Scientist: How does an antibody grip helices where greasy side chains lie among charges and exposed loop backbone? That is the problem posed by this helix-turn-helix protein.

The target sequence is: MRKISATVAVLRRFRELSGKTQEQIAKETGINKRTVERFESGATAMTVPQMEKYLIALNITHLDLAVALQSGNYAVSKDIESMARMLPAEVRAIHLDYLLKLTKALNKKGT

The starting antibody Fv, numbered sequentially along each chain, is: VH: QVQLQQSGPRLVRPSQTLSLTCAISRDSVGAYFNVWSWIRQSPSRGLEWLGRTVYFFKWYNKYAVSVESRITVNPDTSRNQFTLQLNSVTPEDTALYYCARDLFTWFVGLYFGYWGQGTLVTVSS VL: QSALTQPASVSGSPGQSITISCTGTSSDIGGGYYVHWYQQHPDKAPKVLLYENSKRASGVSSRFSGSKSGNTASLTISGLQAEDQADYHCQSFTDSVTYVFGGGTKLTVL

Predicted structure:
Amino acid sequence: MRKISATVAVLRRFRELSGKTQEQIAKETGINKRTVERFESGATAMTVPQMEKYLIALNITHLDLAVALQSGNYAVSKDIESMARMLPAEVRAIHLDYLLKLTKALNKKGT
Amino acid sequence: QVQLQQSGPRLVRPSQTLSLTCAISRDSVGAYFNVWSWIRQSPSRGLEWLGRTVYFFKWYNKYAVSVESRITVNPDTSRNQFTLQLNSVTPEDTALYYCARDLFTWFVGLYFGYWGQGTLVTVSS
Amino acid sequence: QSALTQPASVSGSPGQSITISCTGTSSDIGGGYYVHWYQQHPDKAPKVLLYENSKRASGVSSRFSGSKSGNTASLTISGLQAEDQADYHCQSFTDSVTYVFGGGTKLTVL
Repeated sequence: MRKISATVAVLRRFRELSGKTQEQIAKETGINKRTVERFESGATAMTVPQMEKYLIALNITHLDLAVALQSGNYAVSKDIESMARMLPAEVRAIHLDYLLKLTKALNKKGT
Repeated sequence: QVQLQQSGPRLVRPSQTLSLTCAISRDSVGAYFNVWSWIRQSPSRGLEWLGRTVYFFKWYNKYAVSVESRITVNPDTSRNQFTLQLNSVTPEDTALYYCARDLFTWFVGLYFGYWGQGTLVTVSS
Repeated sequence: QSALTQPASVSGSPGQSITISCTGTSSDIGGGYYVHWYQQHPDKAPKVLLYENSKRASGVSSRFSGSKSGNTASLTISGLQAEDQADYHCQSFTDSVTYVFGGGTKLTVL
């Protein structure tokens, strides 16, 4: 049914969580709204330059994206829904939160 | 599993601010990607989503168009709770108010898996 | 965004099948967004019943099934039982990045 990569799934969810519509992200990235619709539905592949425009519009870094991909919320098994339901949200959140707080603490001392 | 416990006044006068609190246990309001929402229920409108807050690298809020000029949803990491403030209430805001958490994954979600117990708020003189 | 449309009430006798409809627009259900269903007994919070149109939440009987076509989703309860008497709500997501609920359906088991 849907044929989107884990990267696209994460980027779409970041757009949704930030409260941005496809029209808003299209305006901010300079990508045509129809093309944005096709990216997020899997009808068209997203190029690396287009992905970077998404990151800029969402105000997230490549590190943020990598951390999100490592959270275990994307498909790496035969049964995506079973895997997502097996990994409790609080365990994923604690792991990610610890790493990000540590990164912020190190950056704060470096300034 | 996560538990949501609501508190707040049950009677609010017209034109005042309705304030409700949802305390979270066995999870953190600031945990990444958990979506914390307020939803209300009345006989005339059924269930109505009002707004939400979520933390991922920073806080993001989104509100229903019908209330966006009057609503604020505030997280409080120090008390592990989130609050609803609805300004300038009228009797039309009388409803059973719920806090809820979206069951989130990158491929599954956008629905509410955990709910508070509900708080009936009456707006009356 | 307008609410999703559900019948106000439906009824059936034990053992029968009933269907509850949920109709939206091209900006929600018709735009390809999933429909989720909640069961709510008196004086209790809603509890997720079906998600992503037809997938049953943990512990939900196979008597509950769902489908979606165009702007309309359907919840079917087969082998109706007394404990199925409850309110049923549908919910979807919109192009405006908001959540939308149906008006709710009261199921009476005769």

Colleague: All the structures and binding effects here come from computation, not measurement.

Scientist: Take heavy-chain F to Y at position 56, F to Q at 104, F to M at 107 and L to Y at 110. What happens?

Colleague: On the target, their original side chains meet F14, L17 and S18; R13 and L17; A6 and A9; and, faintly, R13. The combination is predicted to be deleterious. No reliable pose emerges, so the cause is unclear, and the start remains the working design.

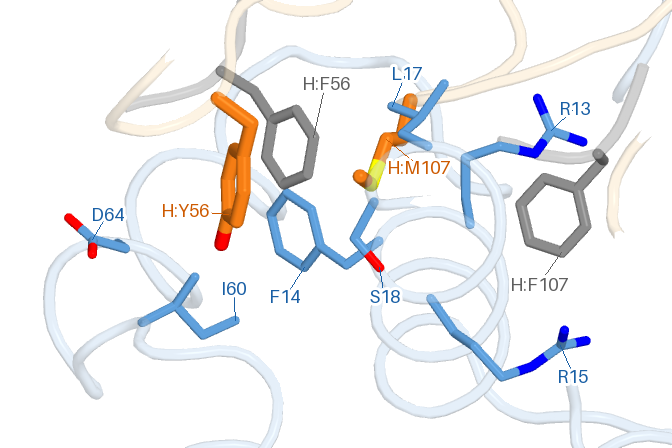
Heavy-chain F to M at 107 and F to Y at 56 are overlaid near target R13, F14 and L17, with old side chains gray, new ones orange and target residues blue. Throughout, dashed lines are the polar contacts of just the one model drawn; only those that persist from model to model count as bonds in the text.

Scientist: What about heavy-chain F to R at position 56 alone?

Colleague: Replacing that ring on target F14, L17 and S18 brings a large predicted loss. The geometry is uncertain, but a charge probably suits this mostly nonpolar patch poorly.

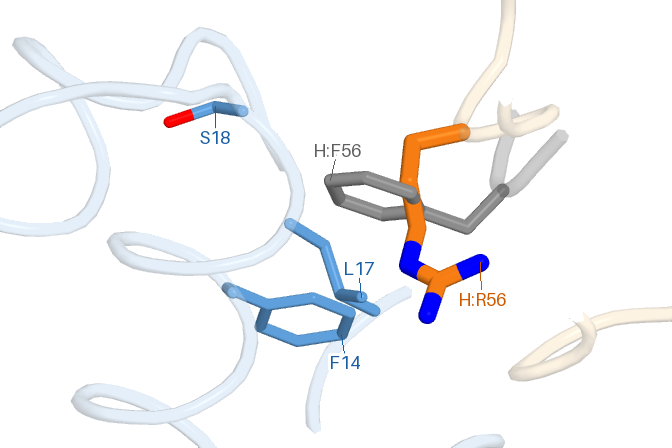
Heavy-chain F to R at 56 is overlaid beside target F14, L17 and S18.

Scientist: And F to A at the same position?

Colleague: Trimming the same ring is predicted to be damaging, though less so. There is no dependable pose; alanine may offer too little surface.

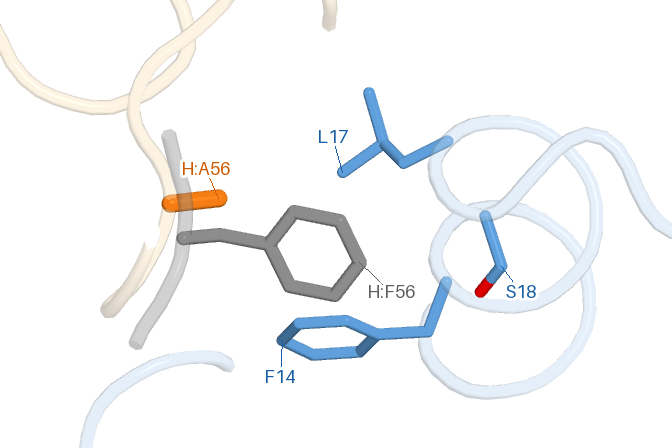
Heavy-chain F to A at 56 appears with target F14, L17 and S18.

Scientist: How about heavy-chain F to L at position 33, W to F at 106 and V to G at 108, with light-chain D to E at 95?

Colleague: Heavy-chain F33 contacts target F14 and L96, while W106 covers target V10, R13, F14 and A68 and hydrogen-bonds to R13 and S71. Heavy-chain V108 grazes target R13, and light-chain D95 grazes target T21. This round gives a large predicted gain and becomes the working design.

The pose shifts. Heavy-chain L33 keeps target F14, F106 keeps the packing without the hydrogen bonds, and the G108 backbone bonds to target R13. Heavy-chain Y32 and Y60 gain bonds to target D64 and the L58 backbone. Glycine may let its loop settle closer, but no single replacement can take credit.

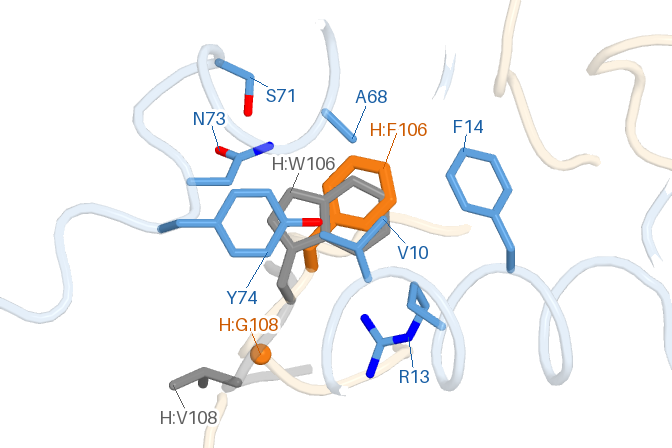
Heavy-chain W to F at 106 and V to G at 108 appear with target V10, R13, F14 and A68.

Scientist: What of heavy-chain R to M at position 52, F to S at 57, N to Q at 61 and F to E at 104?

Colleague: R52 bonds to the target backbone at E16 and L17, F57 touches target N59, N61 has no lasting contact, and F104 rests on target R13 and L17. The set is predicted to be strongly deleterious. No clear pose results, though losing arginine's bonds could contribute.

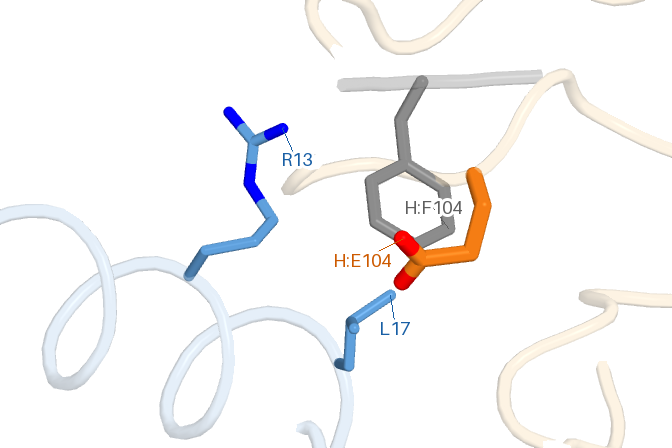
Heavy-chain F to E at 104 is overlaid near target R13 and L17.

Scientist: Suppose we combine heavy-chain Y to I at position 32 and R to N at 52 with light-chain F to P at 93 and E to D at 95?

Colleague: The heavy-chain pair bond to target D64 and the E16 and L17 backbone; the light-chain pair touch target E16 and, barely, T21. A large loss is predicted, with the placement unresolved. Lost hydrogen bonds are again plausible.

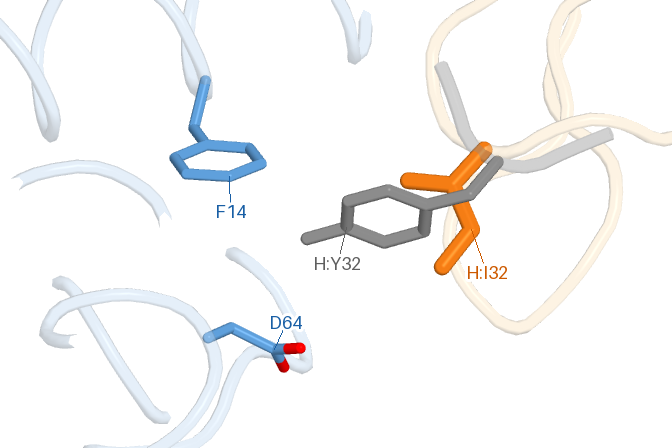
Heavy-chain Y to I at 32 is overlaid near target F14 and D64.

Scientist: And heavy-chain F to W at position 106 alone?

Colleague: F106 lies against target V10, R13, F14 and A68. Restoring tryptophan is predicted to be beneficial and is carried forward. It keeps the first three contacts and reaches target G72, bonding to its backbone. The larger ring and its NH donor probably help.

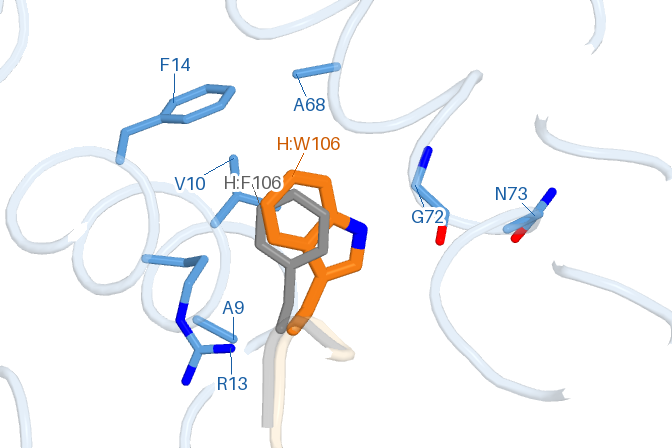
Heavy-chain F to W at 106 is overlaid among target V10, R13, F14 and G72.

Scientist: What about heavy-chain T to R at position 105, W to F at 106 and G to S at 109, plus light-chain S to Y at 96?

Colleague: T105 touches target V76 and bonds through its backbone to target R13. W106 sits as just described, while G109 and S96 brush target R13 and T21, respectively. The round is predicted to be severely damaging and yields no trustworthy pose. Losing tryptophan likely explains part of it.

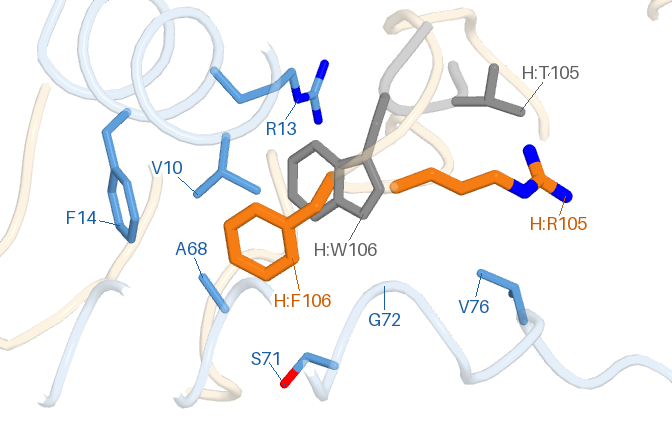
Heavy-chain W to F at 106 and T to R at 105 appear with target R13, F14, G72 and V76.

Scientist: How does heavy-chain F to P at position 56 fare?

Colleague: F56 still covers target F14, L17 and S18. Proline is predicted to be neutral and is not kept. It touches only F14; perhaps its compact nonpolar ring suffices, although the background differs from the alanine round.

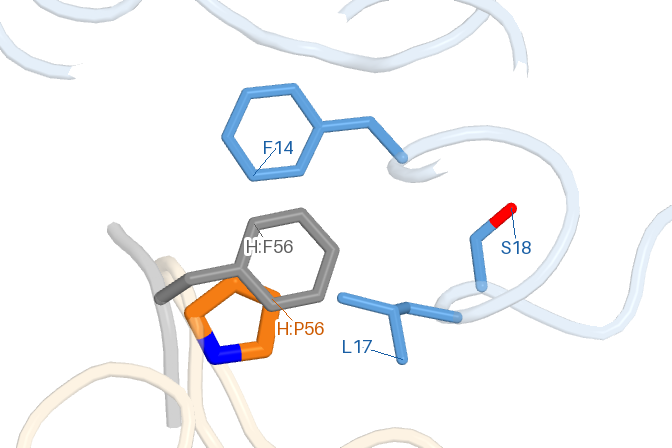
Heavy-chain F to P at 56 appears beside target F14, L17 and S18.

Scientist: And heavy-chain Y to R at position 32, F to M at 56 and Y to F at 60, with light-chain F to E at 93?

Colleague: Here Y32 touches target P88, F56 its usual patch, Y60 target S18, and F93 target E16. The result is a predicted loss. In a shifted pose, heavy-chain R32 meets target V76, M56 retains target F14 and L17, and F60 retains target S18. Light-chain E93 sits near target E16, so repulsion may contribute.

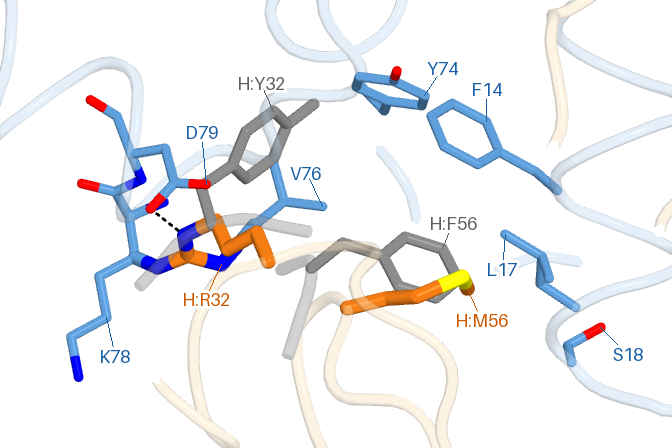
Heavy-chain Y to R at 32 and F to M at 56 appear with target F14, L17 and V76.

Scientist: What does heavy-chain F to N at position 57 do?

Colleague: F57 leans on target I60, D64 and R92. Asparagine is predicted to be advantageous and joins the working design. The pose shifts, and it bonds to the target backbone at L58 and N59, while heavy-chain Y32 regains its bond to target D64. A small amide seems to match this exposed backbone better than a ring.

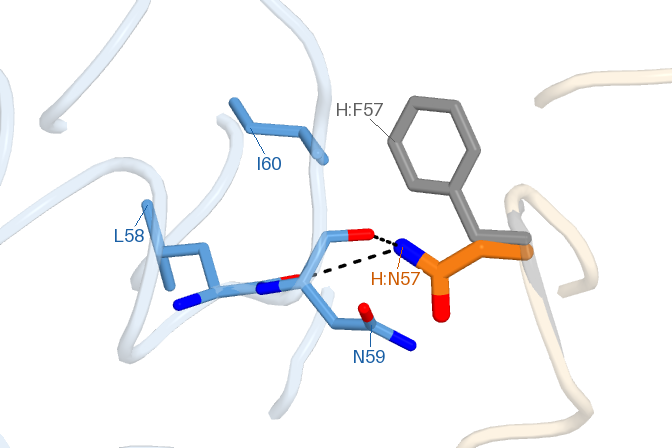
Heavy-chain F to N at 57 is overlaid beside target L58, N59 and I60.

Scientist: How about heavy-chain W to Q at position 59, F to Q at 104 and L to E at 110, with light-chain S to N at 96?

Colleague: W59 has no steady partner, F104 covers target R13 and L17, L110 also meets R13, and S96 skims target T21. The predicted loss is large. Heavy-chain E110 forms a salt bridge with target R13, but Q104 moves to target Y74. The charge pair may not repay the lost nonpolar packing.

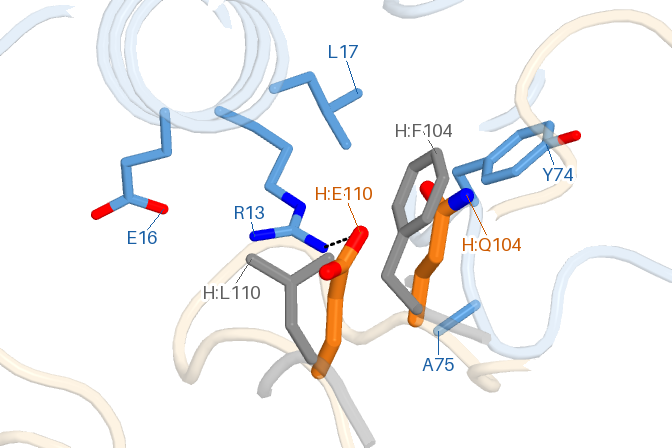
Heavy-chain F to Q at 104 and L to E at 110 appear with target R13, L17 and Y74.

Scientist: And heavy-chain L to P at position 33, Y to G at 55 and N to L at 57, with light-chain F to M at 93?

Colleague: L33 touches target F14, Y55 nothing consistently, N57 the target backbone, and F93 target E16. Together they are predicted to be highly deleterious. The pose is undetermined, but leucine cannot supply asparagine's side-chain bonds, which may matter.

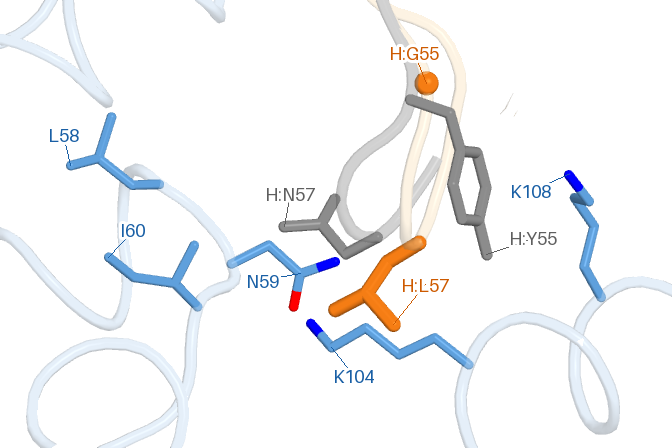
Heavy-chain N to L at 57 and Y to G at 55 are overlaid near target L58, N59 and I60.

Scientist: What of heavy-chain V to L at position 35, F to H at 56, T to S at 105 and F to W at 107?

Colleague: V35 grazes target L17, and F56 covers its patch plus target I60. T105 meets target R13 and N73, and F107 target S5, A6 and A9. The set is predicted to be tolerated, without gain, and is not kept. In a shifted pose, L35 packs against target L17, H56 holds target F14 and bonds to S18, S105 keeps the backbone bond, and W107 trades target S5 for G72. Gains and losses may cancel.

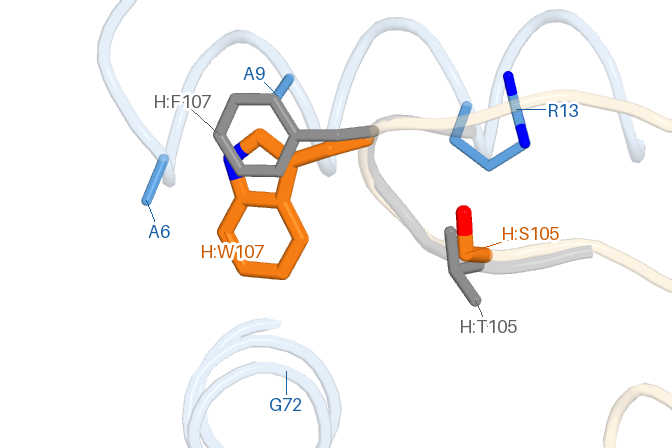
Heavy-chain F to W at 107 and T to S at 105 are overlaid near target A6, A9, R13 and G72.

Scientist: And heavy-chain G to E at position 30?

Colleague: G30 has no stable target contact. The replacement is predicted to be neutral and is left out. Glutamate finds no partner either, which probably explains it.

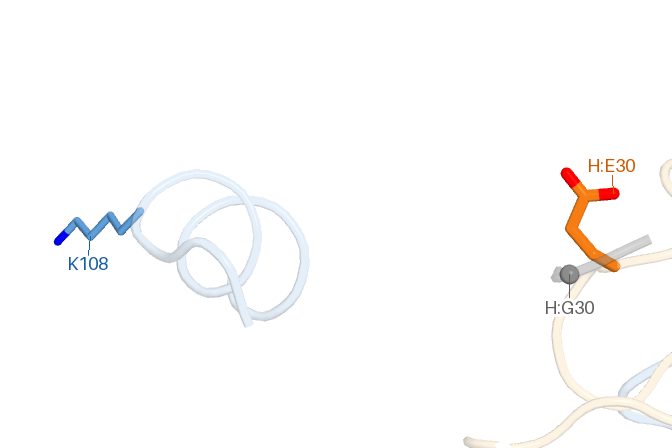
Heavy-chain G to E at 30 appears with target K108.

Scientist: Which design is best overall?

Colleague: The one carrying heavy-chain L33, N57 and G108 and light-chain E95, with heavy-chain W106 restored, a large predicted gain over the start: VH: QVQLQQSGPRLVRPSQTLSLTCAISRDSVGAYLNVWSWIRQSPSRGLEWLGRTVYFNKWYNKYAVSVESRITVNPDTSRNQFTLQLNSVTPEDTALYYCARDLFTWFGGLYFGYWGQGTLVTVSS VL: QSALTQPASVSGSPGQSITISCTGTSSDIGGGYYVHWYQQHPDKAPKVLLYENSKRASGVSSRFSGSKSGNTASLTISGLQAEDQADYHCQSFTESVTYVFGGGTKLTVL

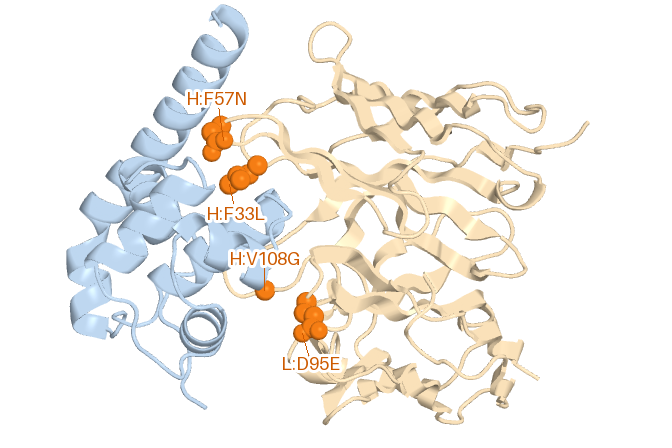
The whole final complex shows the target pale blue, the binder pale orange and side chains differing from the start as orange spheres.

Scientist: So what does this target want?

Colleague: The predictions favor nonpolar packing around target V10, R13, F14 and L17, edged by hydrogen bonds to backbone. The clearest heavy-chain preferences are tryptophan at 106 and asparagine at 57, each over phenylalanine. Position 56 suits an uncharged ring against target F14, rather than arginine or alanine.

With evidence only from grouped replacements, they also favor keeping heavy-chain Y32 and R52 for hydrogen bonds, F104 and L110 for packing, and a tiny residue at 108. They argue against polar replacements at heavy-chain 104 and an acid at light-chain 93, beside target E16.